Mutating a nanobody against a SpoIIAA-like protein

The target is a SpoIIAA-like protein from Chryseolinea, possibly a single domain of it, and the binder is a nanobody. All structures and binding effects described here are computed, and none has been measured.

Target sequence: MPHIYTLRQDADEILVVDYTGCNEAQMMQLATKFRELIQTRSEPVLAMAIFNDRTYVTPTFMRHAEKESGAVMPLLEKVAFVGLSTTKRIILQGYNILFGRTFQPFETQEEAIRYLVDRSQSDKKSPY

Starting nanobody: EVQLVESGGGLVQAGGSLRLSCVASGIISDDRLMAWYRQPPGNERDWVATIVLEITYSADSVKGRFTVSRDNAKNTLYLQMNSLEPEDTATYYCWDFIEEIWGQGTLVTVSS

Residues are numbered sequentially along each chain, without an antibody numbering scheme. The nanobody sits across two helical stretches of the target, roughly Pro59 to Lys67 and Thr87 to Phe99. Its CDR1 residues Leu33 and Ala35 rest on target Pro59, while CDR2 reaches target Thr87 and Ile91 and CDR3 gathers around target Arg63. The framework joins in, with Trp47 against target Tyr56, Thr58 and Pro59, and Tyr37 and Trp102 against target Thr60. Each design is compared with the baseline, the best design up to that point.

The first design is Y57D+F97Y. In CDR2, Tyr57 hydrogen-bonds to the backbone of target Val57 and lies against Thr87 and Ile91. In CDR3, Phe97 contacts target Met62, Arg63, Tyr95 and Phe99. Predicted affinity is higher, and the pair becomes the baseline. Asp57 forms a salt bridge with target Lys88, while Tyr97 keeps most of the ring's contacts and adds a hydrogen bond to target Glu66. Either new polar link could account for the gain.

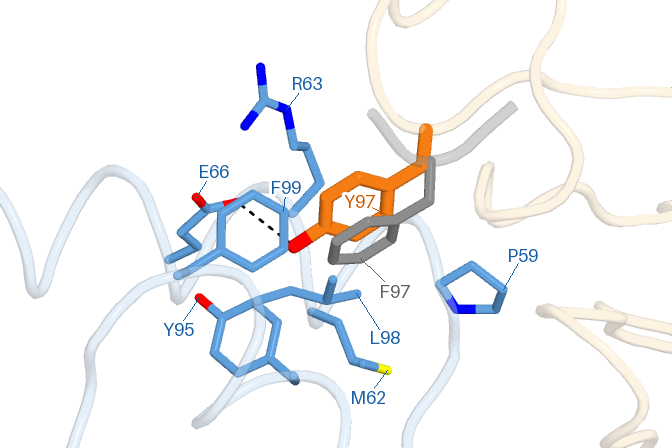
F97Y beside target Met62, Arg63, Glu66 and Phe99, with the old side chain in gray, the new one in orange and target residues in blue. The close-ups each come from a single predicted structure, whose polar contacts are dashed; the text counts only contacts that most of the models share.

Y97V+E100K changes two CDR3 residues: Tyr97, with its bond to target Glu66, and Glu100, which forms salt bridges with target Arg63 and Lys67. This design is far less likely to bind, by the model, and has no reliable placement on the target. Valine probably leaves the ring's space unfilled, and lysine would bring positive charge toward two positive residues.

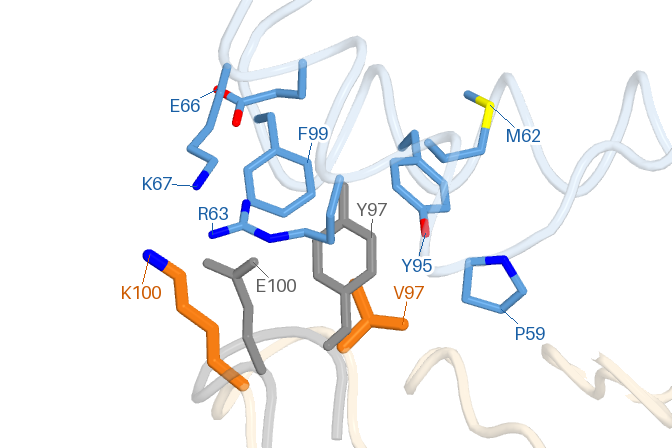
Y97V+E100K with target Met62, Arg63, Glu66 and Lys67.

Y97H+I98H replaces the same tyrosine and its neighbor Ile98, whose backbone hydrogen-bonds to target Arg63. It underperforms in silico. His97 still bonds to target Glu66 but no longer reaches Met62, His98 only grazes Arg63, and both backbone bonds to that arginine disappear. Keeping the link to Glu66 is apparently not enough.

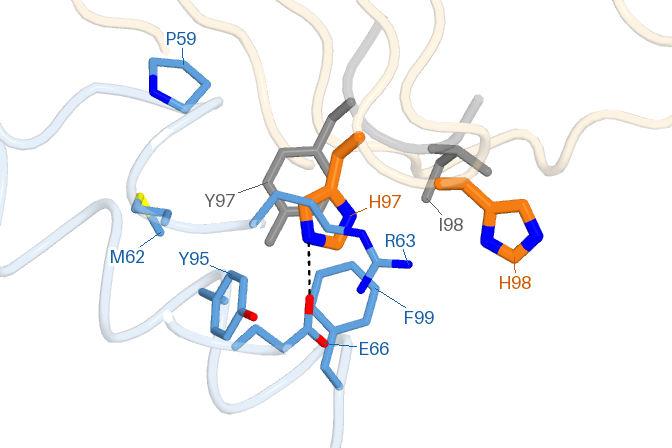
Y97H+I98H with target Met62, Arg63, Glu66 and Tyr95.

In T50Y+E100Y, tyrosines replace CDR2's Thr50, which rests on target Pro59, and Glu100, the partner of target Arg63 and Lys67. The design ranks much lower, and the model cannot dock it with confidence. A large ring may not fit beside the proline, and a neutral residue at 100 cannot form salt bridges.

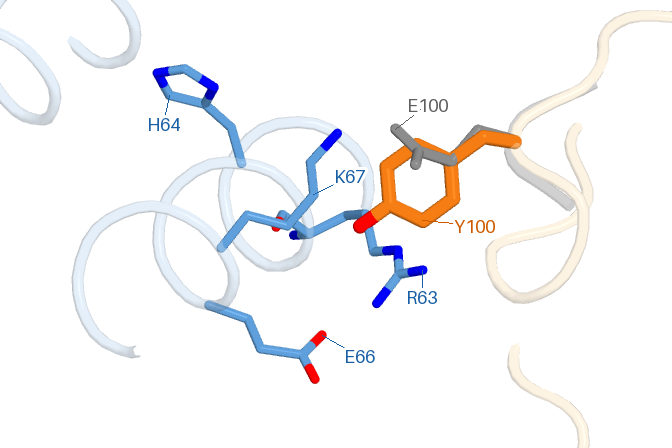
E100Y, overlaid on the earlier design's pose, near target Arg63, His64 and Lys67.

I55F changes a CDR2 residue whose only partner is target Ile90. It is predicted to bind far better and becomes the baseline. Phe55 spreads across target Ile90, Gln93 and Gly94. Nearby, binder Val52 gains contact with target Gly94 and Leu98, and binder Leu53 with Gly94, although Tyr37 loses a hydrogen bond to target Glu24. Glycine has no side chain, so it likely leaves a flat spot on the helix where a ring can lie and the loop can settle closer.

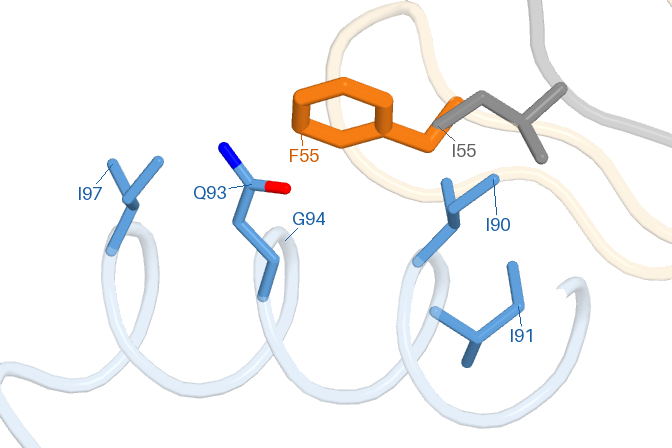
I55F against target Ile90, Gln93, Gly94 and Ile97.

Y97K replaces the binder ring that lies among target Met62, Arg63, Glu66, Tyr95 and Phe99. Predicted affinity is much lower, and no trustworthy complex emerges. Lysine could in principle pair with Glu66, but a thin, charged chain is probably a poor substitute for a ring in a largely hydrophobic site flanked by an arginine.

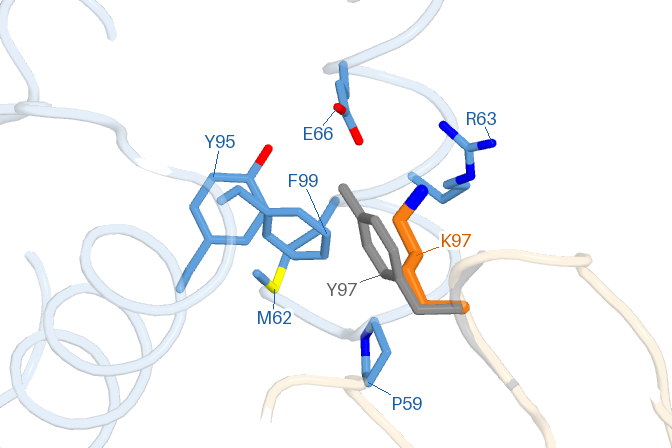
Y97K, overlaid on the earlier design's pose, among target Met62, Arg63, Glu66 and Phe99.

Next is R32F+L53I. Arg32 in CDR1 just brushes target Leu98, and Leu53 in CDR2 lies on target Gly94 and Ile97. The pair ranks lower. Both new side chains contact Leu98, but Ile53 leaves Gly94, and binder Phe55 loses target Gln93. Isoleucine branches closer to the backbone and may disturb the fit of CDR2, though the two mutations cannot be judged separately.

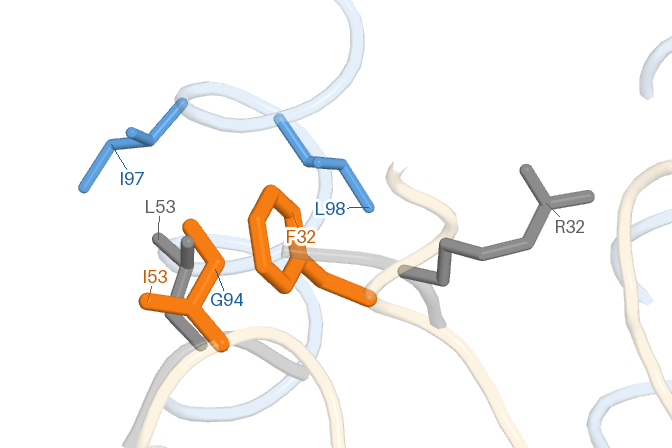
R32F+L53I with target Gly94, Ile97 and Leu98.

L53E+Y97W again changes the leucine on target Gly94 and Ile97, along with the tyrosine bonded to target Glu66. It underperforms by a wide margin in silico. Trp97 touches the same residues as tyrosine but loses the Glu66 hydrogen bond. Glu53 leaves Gly94 and puts a charge against target Ile97 and Leu98, which cannot compensate for it. Both changes are plausible costs.

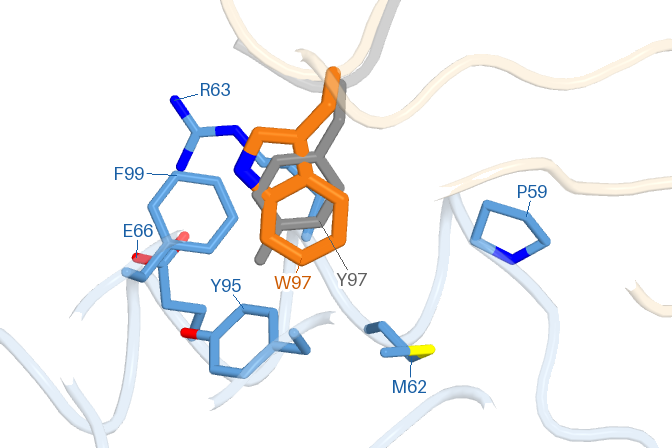
Y97W among target Met62, Arg63, Glu66, Tyr95 and Phe99.

F55L+T56L alters adjacent CDR2 residues. Phe55 covers target Ile90, Gln93 and Gly94, while Thr56 scarcely reaches target Ile91. The model finds this design less likely to bind. Leu55 retains only Ile90, Leu56 adds little, and binder Asp57 loses a hydrogen bond it has been making to target Thr87. Leucine covers no more than the original isoleucine did, which supports the idea that a flat ring matters at 55.

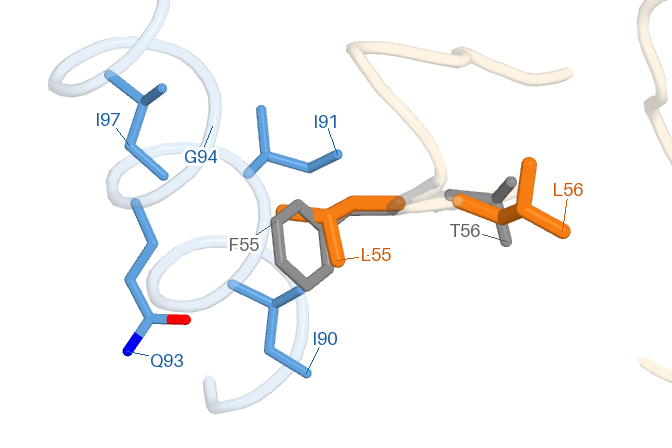
F55L+T56L with target Ile90, Ile91, Gln93 and Gly94.

I98Y changes a CDR3 residue that now touches target Phe99 as well as bonding to Arg63 through its backbone. It is predicted to bind worse. The backbone bond survives, but the Phe99 contact goes, as does the contact between binder Phe55 and target Gln93. The larger side chain seems unable to tuck in where isoleucine does.

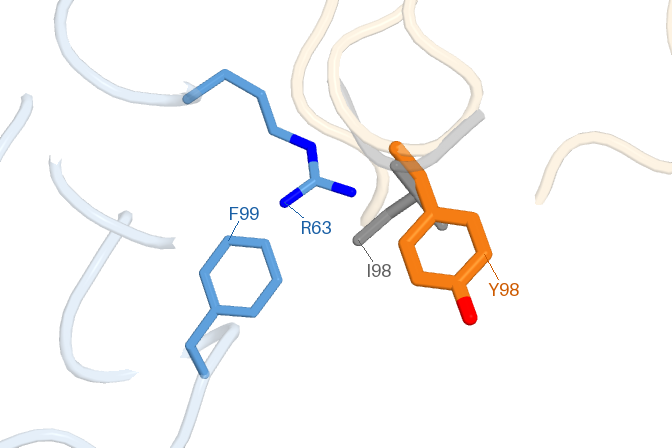
I98Y near target Arg63 and Phe99.

L33F+V52I enlarges two hydrophobic residues. Leu33 in CDR1 touches only target Pro59 in this baseline, and Val52 in CDR2 touches target Ile91, Gly94 and Leu98. The pair outperforms in silico and is carried forward. Phe33 extends to target Met62 and Phe99, Ile52 adds Tyr95, and binder Arg32 and Leu53 both settle against target Leu98. Together the mutations appear to fill the space between the helices more completely.

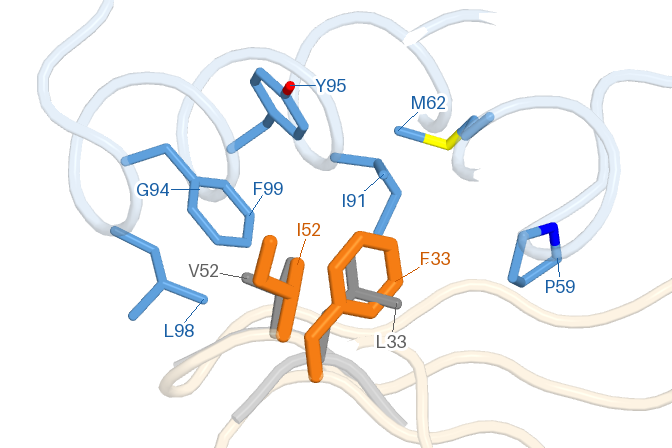
L33F+V52I with target Pro59, Met62, Ile91, Tyr95, Leu98 and Phe99.

D57I replaces the binder aspartate that hydrogen-bonds to target Thr87, forms a salt bridge with Lys88 and touches Ile91. It ranks far lower. Ile57 still sits against Thr87 and Ile91 but can make neither polar bond. As this is the only mutation, it is good evidence that those bonds are what makes aspartate valuable here.

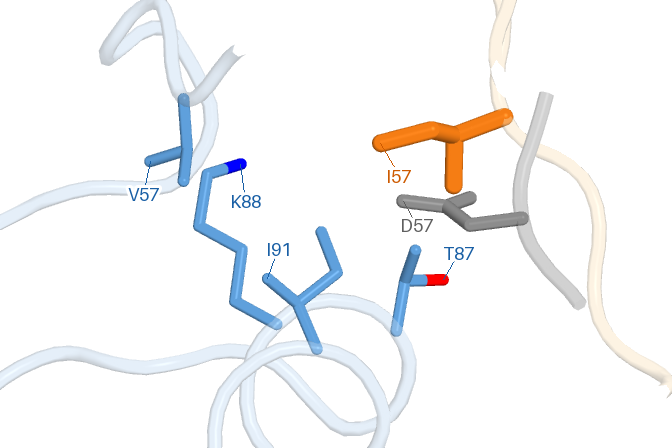
D57I with target Thr87, Lys88 and Ile91.

D57F+E100D changes the same aspartate and shortens Glu100, which now lies against target Arg63 and pairs with Lys67. Predicted affinity is much lower. Phe57 touches target Thr87, Ile90 and Ile91 but loses both polar bonds, and Asp100 pairs with Arg63 in place of Lys67. Binder Phe33 gains target Leu98, while Tyr97 packs less against target Glu66 and Trp102 leaves target Thr60. Given D57I, losing the aspartate could be explanation enough, so the effect of E100D remains open.

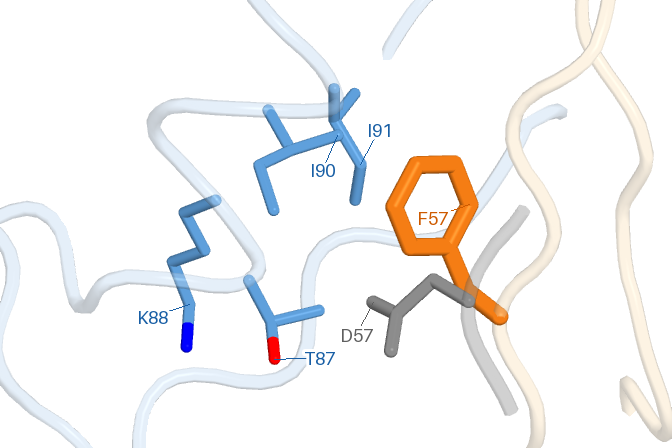
D57F with target Thr87, Lys88, Ile90 and Ile91.

I52L swaps in an isomer at the CDR2 position facing target Ile91, Gly94, Tyr95 and Leu98. The design ranks about level with the baseline, which keeps Ile52. Leucine reaches the same target residues, suggesting that size and hydrophobicity count for more here than the position of the branch.

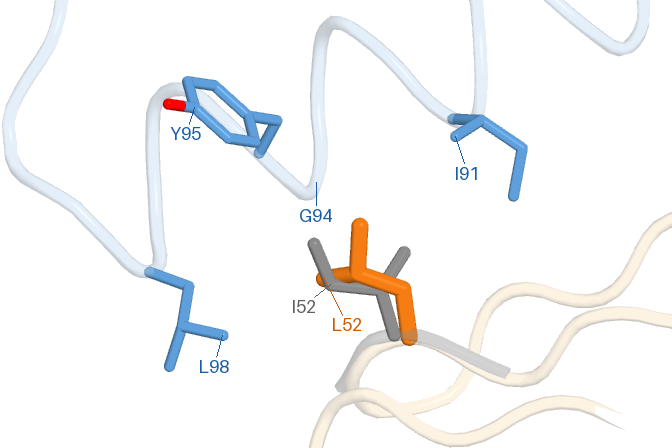
I52L against target Ile91, Gly94, Tyr95 and Leu98.

T50I+I52A changes Thr50, on target Pro59, together with that same isoleucine on the Ile91 to Leu98 patch. It is predicted to bind far worse, with no convincing bound arrangement. Alanine would leave a gap against the helix, and isoleucine may crowd the proline. Either could be responsible.

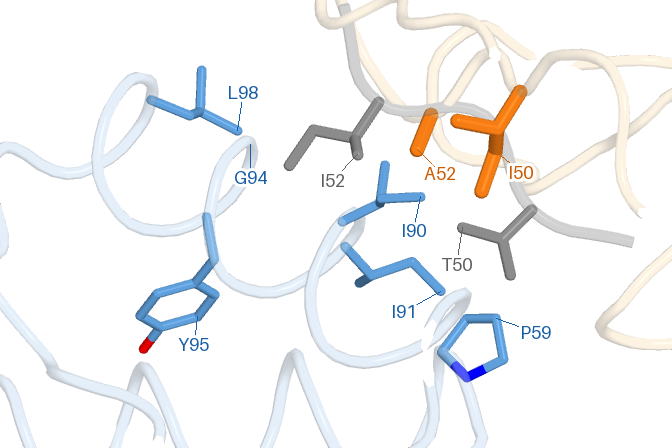
T50I+I52A with target Pro59, Ile91, Tyr95 and Leu98.

F33K+T56L replaces the CDR1 ring on target Pro59, Met62 and Phe99, plus Thr56, which hardly contacts target Ile91. The model rates it much less likely to bind and cannot place it reliably. Burying a lysine among hydrophobic residues is the likelier cause, though T56L, never tried alone, may contribute.

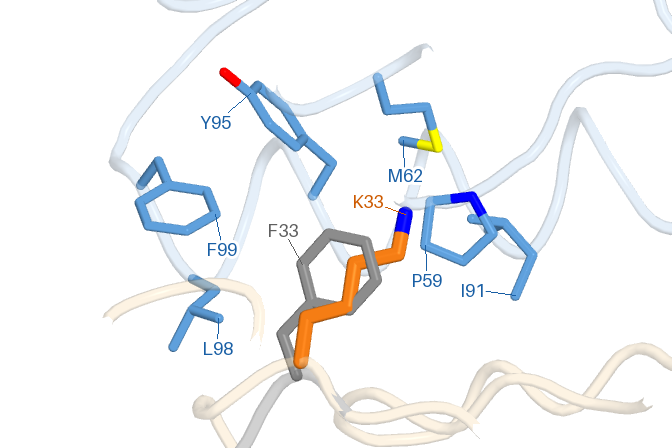
F33K, overlaid on the earlier design's pose, near target Pro59, Met62 and Phe99.

D57T+E100W changes two acidic residues: Asp57, paired with target Lys88, and Glu100, paired with target Lys67. It ranks far below the baseline, and its position on the target is uncertain. Neither replacement is charged, so the loss of both salt bridges is a reasonable explanation.

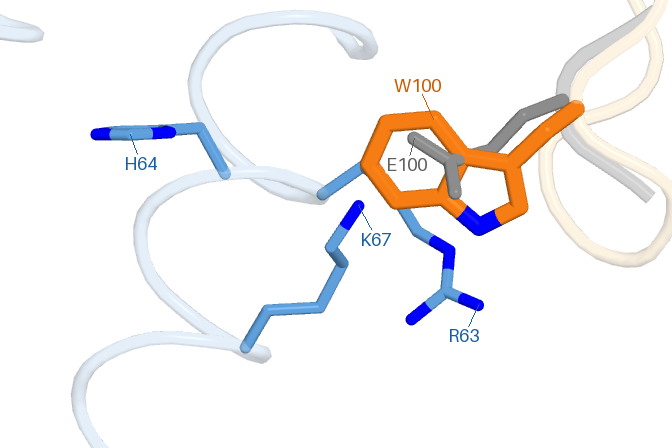
E100W, overlaid on the earlier design's pose, near target Arg63, His64 and Lys67.

F33W enlarges the binder ring that contacts target Pro59, Met62 and Phe99. Predicted affinity is lower. Trp33 keeps Pro59 and Met62 but trades Phe99 for Ile91 and Tyr95. Binder Arg32 and Leu53 lose target Leu98, and Asp57 loses its hydrogen bond to target Thr87. Tryptophan is probably a little too bulky, nudging the surrounding residues out of place.

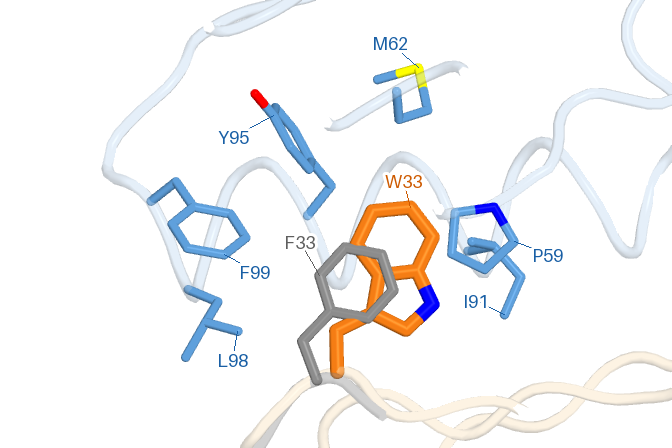
F33W among target Pro59, Met62, Ile91, Tyr95 and Phe99.

The best design overall carries L33F+V52I+I55F+Y57D+F97Y. It ranks far higher than the starting nanobody, and the model is confident in its interface.

Final nanobody: EVQLVESGGGLVQAGGSLRLSCVASGIISDDRFMAWYRQPPGNERDWVATIILEFTDSADSVKGRFTVSRDNAKNTLYLQMNSLEPEDTATYYCWDYIEEIWGQGTLVTVSS

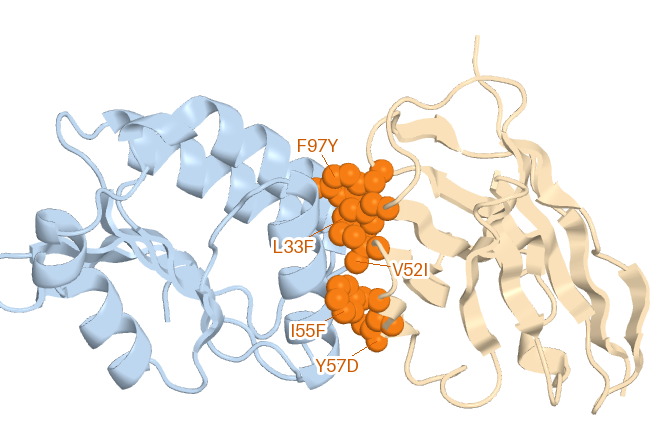
The whole final complex, with the target in pale blue, the binder in pale orange and the side chains that differ from the start as orange spheres.

Against this target, the predictions favor a closely fitted hydrophobic center with acidic residues at its edges. They prefer phenylalanine at binder position 55, lying over target Ile90 and Gly94, and again at 33, against target Pro59, Met62 and Phe99. Position 52 takes isoleucine or leucine about equally well. Tyrosine suits 97, where it combines ring packing with a hydrogen bond to target Glu66, and isoleucine beside it at 98 does better than tyrosine.

At the edges, the predictions favor aspartate at binder position 57, facing target Thr87 and Lys88. They also support keeping Glu100 near target Arg63 and Lys67, Thr50 on target Pro59 and Leu53 on target Gly94, although these were only ever changed alongside other residues. What they disfavor is putting charge into the hydrophobic center, trading salt bridges for hydrophobic contact, shrinking the side chains that fill the interface, and adding more bulk than a site can hold, as tryptophan seems to do at position 33.